Researcher: The target is YunG, from Bacillales.

Target sequence: MDNVKGKRIYEALIKSWSIETSSKWTIENPAKGQCGVTALVVQDIYGGKIKKTKIGDVWHFYNFIGGKRFDFTETQFNKKLNYMDVESNRKEAFADTNEKQYDILKEKIMKEFKLSFDS

Starting binder sequence: MKLTLEQAKARMDELIEEAKNDGDAAFYAFMTLLNFEVILKRQGKDKEWEELKKKYEEKLPNN

Modeller: All structures and binding outcomes here are computed predictions, not measurements.

Researcher: What does M31V/N35I do, in the binder's second helix?

Modeller: It is predicted to be very harmful, so the starting sequence remains the working design. Binder Met31 rests against the target's Tyr10, Phe72 and Thr75, while binder Asn35 hydrogen-bonds to Tyr10 and Thr75. The variant has no reliable placement on the target. Valine has less reach and isoleucine's side chain cannot hydrogen-bond, so either change could be responsible.

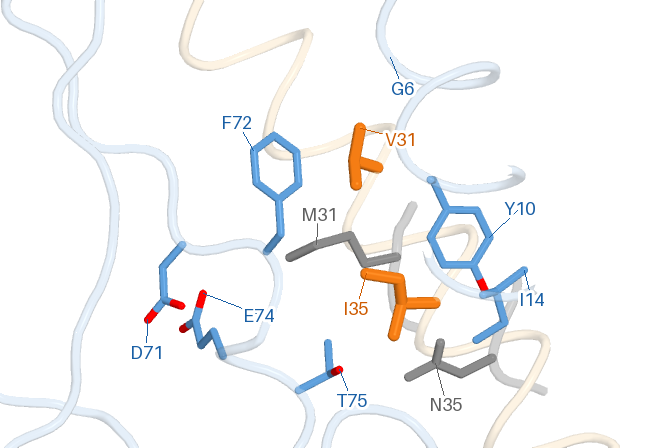
M31V/N35I near target Tyr10, Phe72 and Thr75, with old side chains gray, new ones orange and target residues blue. Dashes in these pictures mark polar contacts in a single prediction; some don't hold up in repeat predictions, and the text doesn't count them.

Researcher: And G23E, in the same helix?

Modeller: This change is expected to enhance affinity and enters the working design. Glycine has no consistent partner, whereas glutamate just reaches target Asn3 and Lys68. A negative charge near that strand lysine plausibly helps, though the contact is faint.

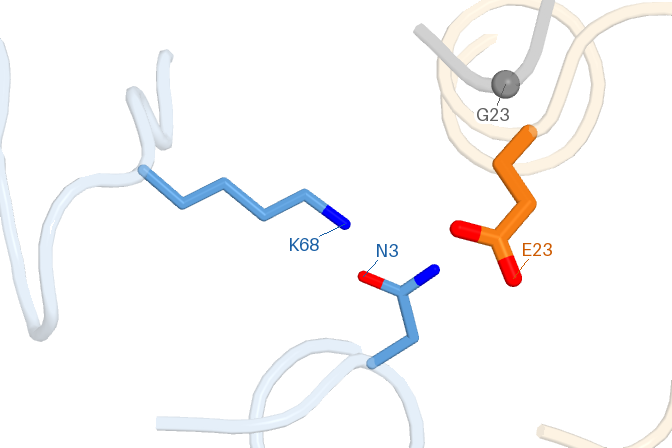
G23E beside target Asn3 and Lys68.

Researcher: What about replacing two of that helix's aromatics, with Y28R/F30N?

Modeller: The pair is predicted to destabilize the complex and is dropped. Binder Tyr28 lies against target Glu74 and Thr75; arginine forms a salt bridge with Glu74 but loses Thr75. Binder Phe30 covers target Lys7, Tyr10 and Glu11, while asparagine only grazes Lys7. Lost packing may outweigh the new charge pair.

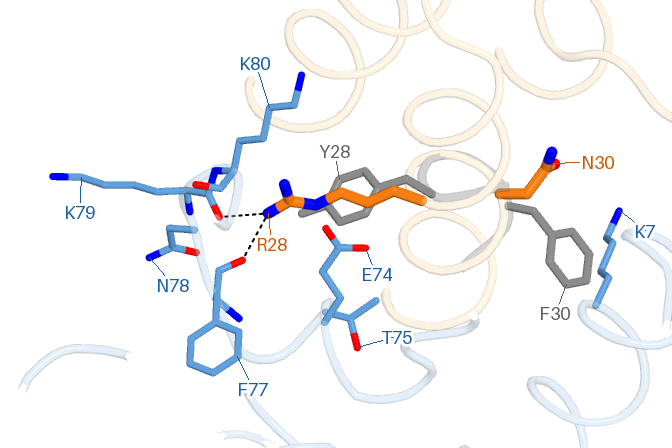
Y28R/F30N with target residues including Lys7, Glu74 and Thr75.

Researcher: How does M31R fare?

Modeller: It is expected to reduce affinity sharply, so methionine stays. In the working design, Met31 sits against target Tyr10 and Phe72, with a backbone hydrogen bond to Tyr10. Arginine yields no trustworthy bound arrangement, perhaps because its charge is costly to bury beside those rings.

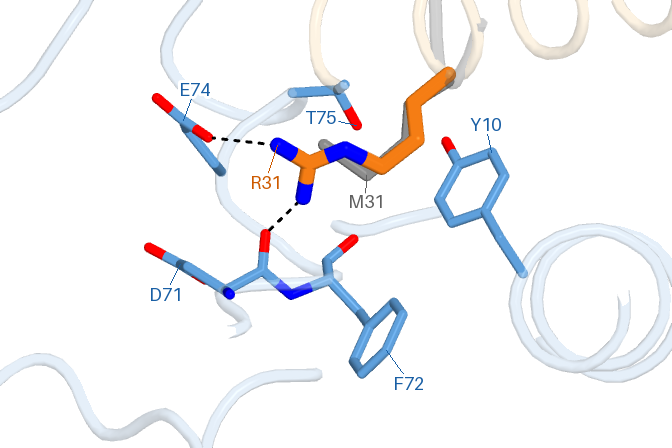
M31R among target Tyr10, Asp71, Phe72, Glu74 and Thr75.

Researcher: And an aromatic there, M31W?

Modeller: That is also predicted to be very harmful and is discarded. No dependable complex emerges, so the new contacts are unknown. The space by target Tyr10 and Phe72 may suit a slender, flexible, nonpolar chain better than a rigid double ring.

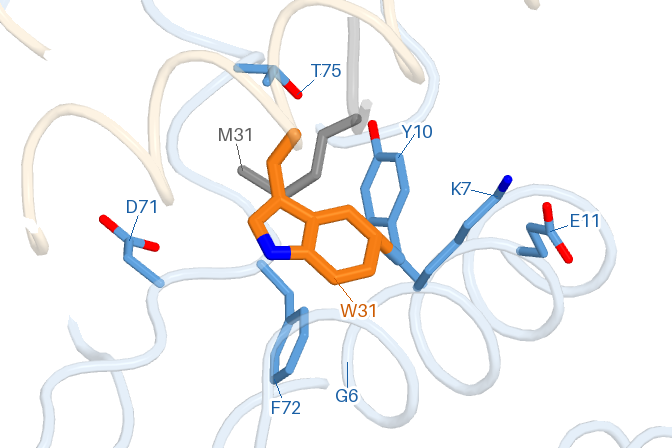
M31W with target residues including Tyr10, Phe72 and Thr75.

Researcher: What happens with F27S/R42L, both in the second helix?

Modeller: This step is predicted to destabilize the complex severely and is not kept. Binder Phe27 nestles among target Asn3, Gly6, Lys7, Phe70 and Phe72, and binder Arg42 leans on target Trp25 and Ile27. The variant cannot be positioned with confidence. Losing the ring is a plausible cause, since serine fills little of its space, but neither change is tested alone.

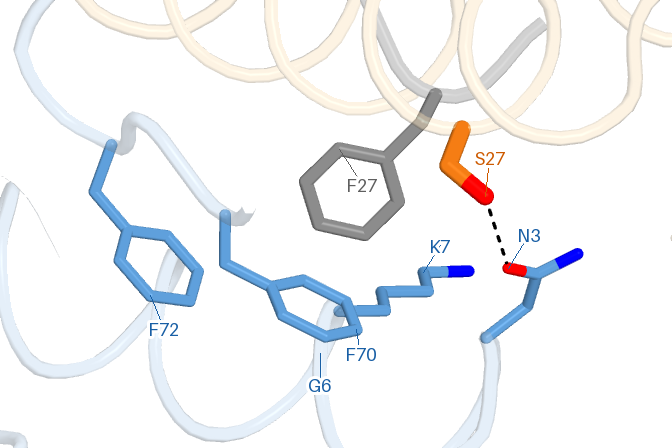
F27S among target Asn3, Gly6, Lys7, Phe70 and Phe72.

Researcher: What does Y28N do?

Modeller: Affinity is expected to fall, so tyrosine remains. Asparagine keeps the contact with target Glu74 but loses Thr75, just as arginine does. This suggests that a broad ring is useful for spanning both helical residues.

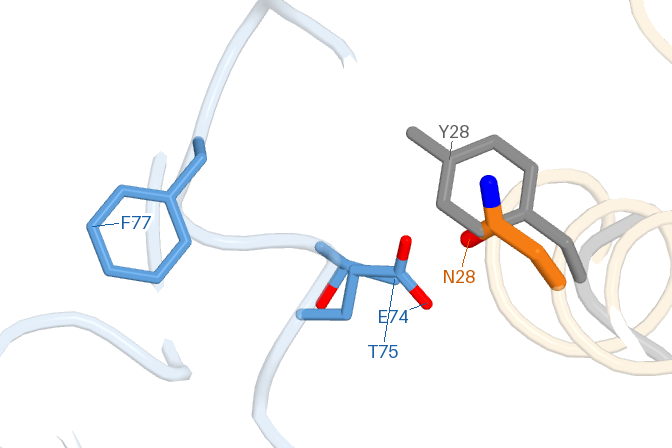
Y28N beside target Glu74, Thr75 and Phe77.

Researcher: And K2R/F30Q?

Modeller: Together they are predicted to be harmful and are left out. In the binder's opening loop, Arg2 brushes target Glu28, where lysine has no lasting contact. Glutamine at position 30 only skims target Lys7, giving up the ring's coverage of Tyr10 and Glu11. Binder Leu34 picks up Lys7, but binder Met31 loses its backbone hydrogen bond to Tyr10.

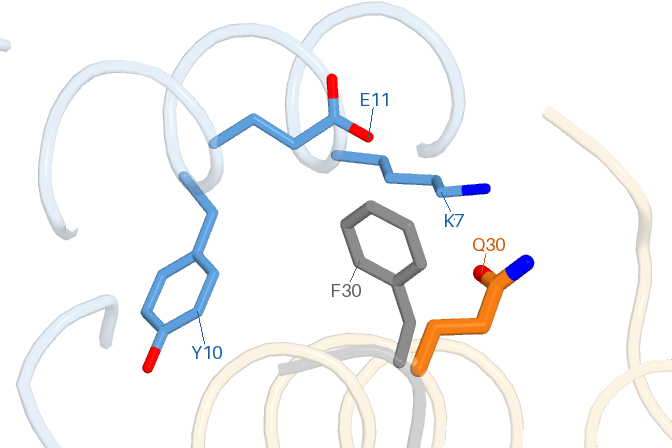
F30Q facing target Lys7, Tyr10 and Glu11.

Researcher: What about L3H/N62Y, in the binder's terminal loops?

Modeller: The step is predicted to be harmless but brings no gain, and the working design stands. Unlike leucine, histidine engages the target, hydrogen-bonding to Glu28. Tyrosine turns a glancing contact with target Lys7 into packing and hydrogen bonds with Asn3 and Lys7. Losses elsewhere may offset this: binder Phe27 leaves target Phe70, and binder Met31 loses its backbone hydrogen bond.

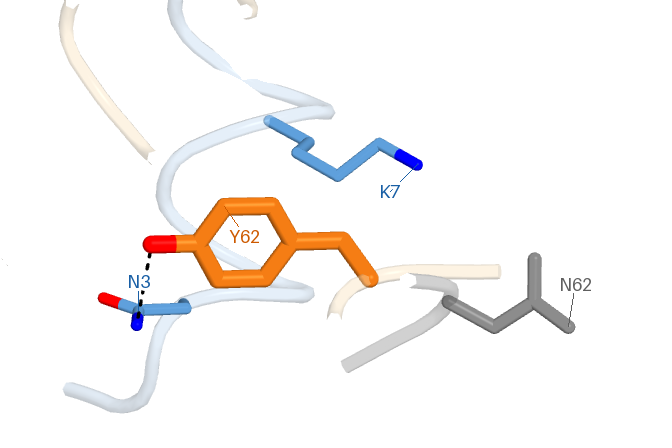
N62Y beside target Asn3 and Lys7.

Researcher: How does F30Q do alone?

Modeller: It is expected to reduce affinity even without K2R, so phenylalanine stays. Glutamine holds no consistent contact, binder Phe27 loses target Lys7, and Met31's backbone hydrogen bond disappears again. Binder Leu34 and Asn63 gain contacts with target Lys7 and Val4, respectively, but these apparently cannot replace a ring lying along the target helix.

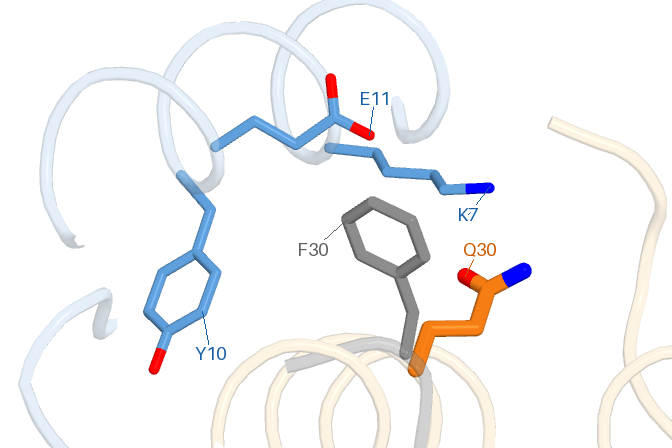
F30Q with target Lys7, Tyr10 and Glu11.

Researcher: And N62K, in the binder's tail?

Modeller: Predicted affinity is essentially unchanged, and the change is not adopted. The faint contact with target Lys7 vanishes, while binder Glu18 gains a salt bridge to target Lys80. Position 62 seems to contribute little.

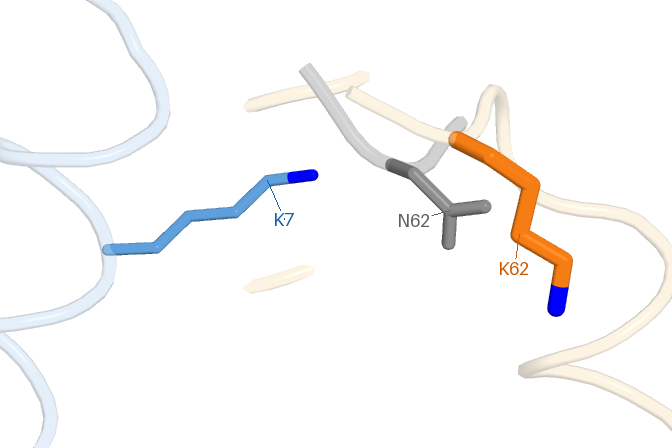
N62K near target Lys7.

Researcher: What does R42S do?

Modeller: It is predicted to stabilize the complex and joins G23E in the working design. Arginine contacts target Trp25 and Ile27, whereas serine keeps only Ile27, on a loop. The contacts do not explain the gain, though a small neutral residue may be easier to accommodate there than a long charged one.

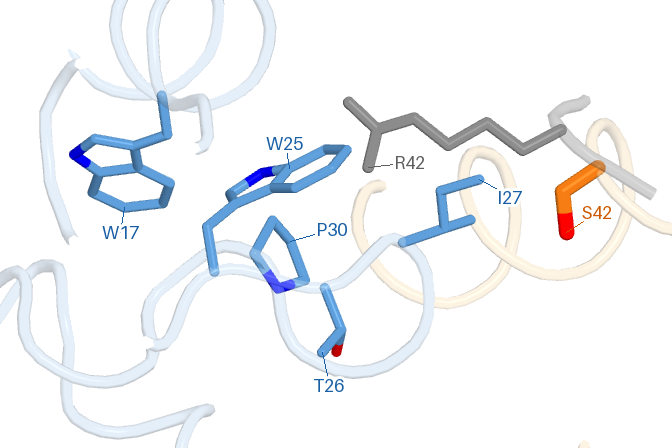
R42S with target residues including Trp25, Ile27 and Pro30.

Researcher: How about L34M, in the second helix?

Modeller: This is predicted to be harmless, without benefit, so leucine stays. Methionine keeps target Tyr10 but loses Glu11, while binder Tyr28 and Asn35 gain packing against target Thr75 and Ile14, respectively. Either nonpolar chain appears adequate beside the tyrosine ring.

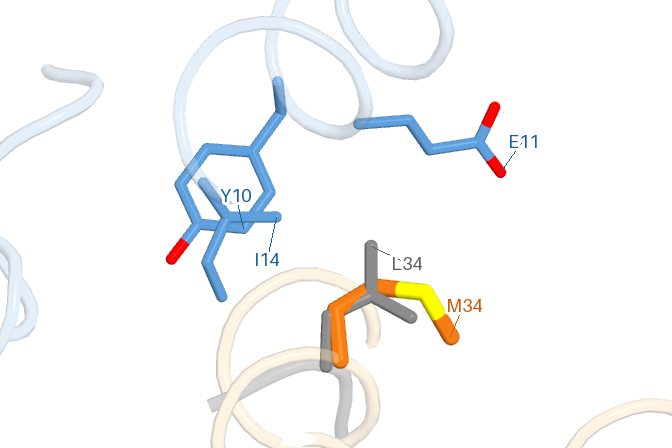
L34M facing target Tyr10, Glu11 and Ile14.

Researcher: And E18D, in the first helix?

Modeller: Affinity is expected to stay about level, and glutamate is retained. The shorter aspartate loses a marginal contact with target Lys80, and binder Tyr28 and Asn35 make the same gains as in the previous step. The position looks peripheral.

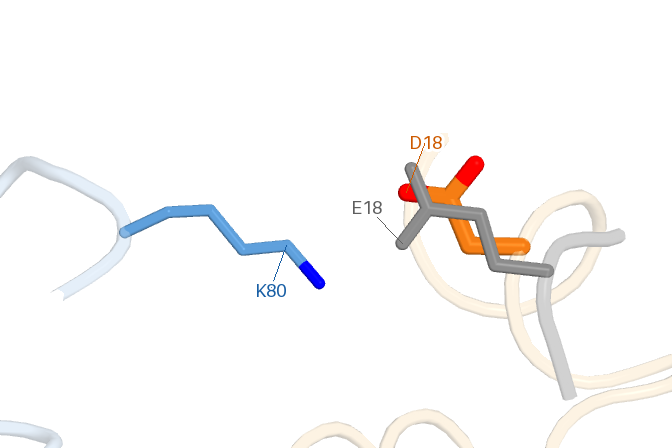
E18D near target Lys80.

Researcher: What comes of M31S/I39N, in the second helix?

Modeller: The combination is predicted to be harmful and is set aside. Serine keeps target Tyr10 but loses Phe72 and Thr75, and position 39 switches from target Glu28 to Ile27. Despite some added packing nearby, binder Phe27 loses target Asn3, and binder Asn35 loses its hydrogen bond to Thr75. Serine may be too short to bridge the site, though I39N could share the blame.

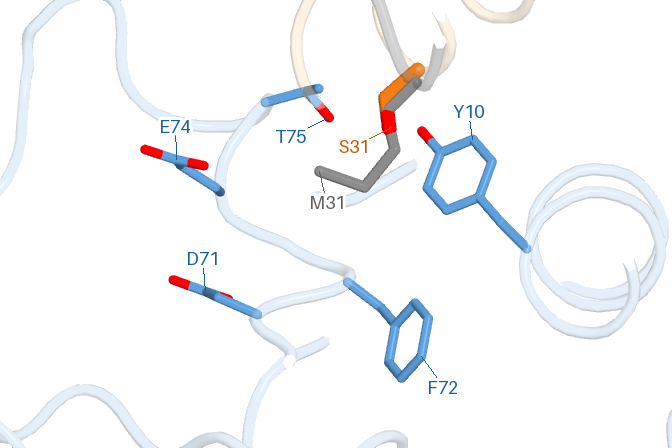
M31S among target Tyr10, Asp71, Phe72, Glu74 and Thr75.

Researcher: And T32V/V38L, along the same helix?

Modeller: This step is predicted to be helpful, and both changes enter the working design. Position 32 only brushes target Thr75 with either residue. Binder Val38 contacts target Ile14, whereas the longer leucine reaches Ile27 and Pro30 on the target's loop. That nonpolar packing may outweigh the loss of Asn35's hydrogen bond to Thr75, but the two changes cannot be credited separately.

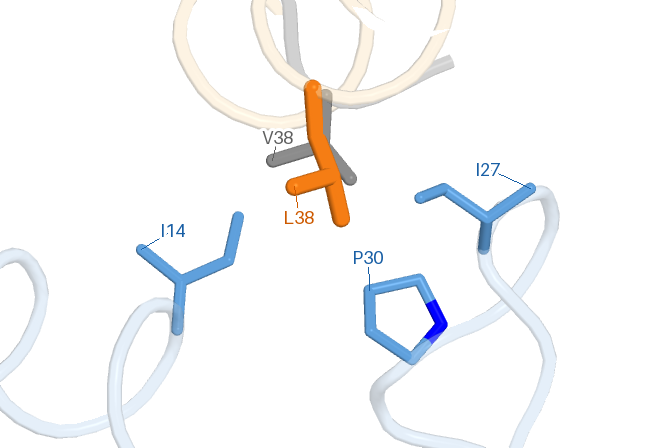
V38L beside target Ile14, Ile27 and Pro30.

Researcher: What does M31K/L38V do?

Modeller: It is expected to reduce affinity, so the working design holds. Lysine keeps target Tyr10, forms a salt bridge with Glu74 and hydrogen-bonds to the backbone of Asp71, but gives up Phe72 and Thr75. Valine retreats from the target's loop to Ile14. Binder Phe27 also loses target Asn3, and binder Pro61 loses a backbone hydrogen bond to target Lys7. The new polar contacts apparently fail to compensate, though each change's share is unknown.

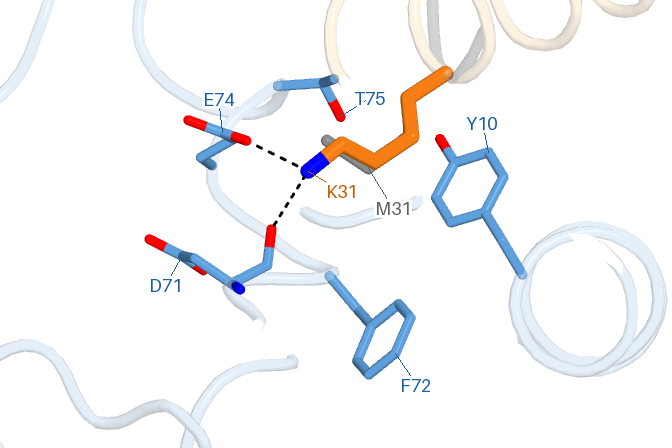
M31K among target Tyr10, Asp71, Phe72, Glu74 and Thr75.

Researcher: Which design is best overall?

Modeller: The one carrying G23E/T32V/V38L/R42S, which is predicted to bind far better than the start and has a confidently modelled interface.

Its sequence: MKLTLEQAKARMDELIEEAKNDEDAAFYAFMVLLNFELILKSQGKDKEWEELKKKYEEKLPNN

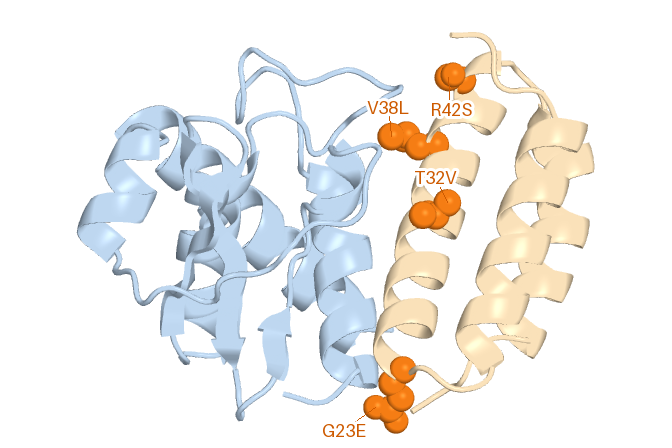
The final complex, with the target pale blue, the binder pale orange and the side chains changed by G23E/T32V/V38L/R42S as orange spheres.

Researcher: What does this target want from a binder?

Modeller: The predictions favor a largely nonpolar face on the binder's second helix. At its centre, flexible Met31 spans target Tyr10, Phe72 and Thr75. Aromatic binder residues surround it: Phe27 against target Gly6, Lys7 and Phe72, Tyr28 across target Glu74 and Thr75, and Phe30 along target Lys7, Tyr10 and Glu11. Position 34 takes leucine or methionine, and binder Asn35 supplies a hydrogen bond to target Tyr10.

At the edges, they favor glutamate at 23, which forms a salt bridge with target Lys68 in the final model, and a small serine at 42. Leucine at 38, favored together with valine at 32, extends the packing to target Ile27 and Pro30.

They argue against charge or a bulky ring at 31, and against swapping the rings at 28 and 30 for polar amides. Extra contacts from the binder's terminal loops bring no predicted gain, and new salt bridges do not rescue variants that give up central packing.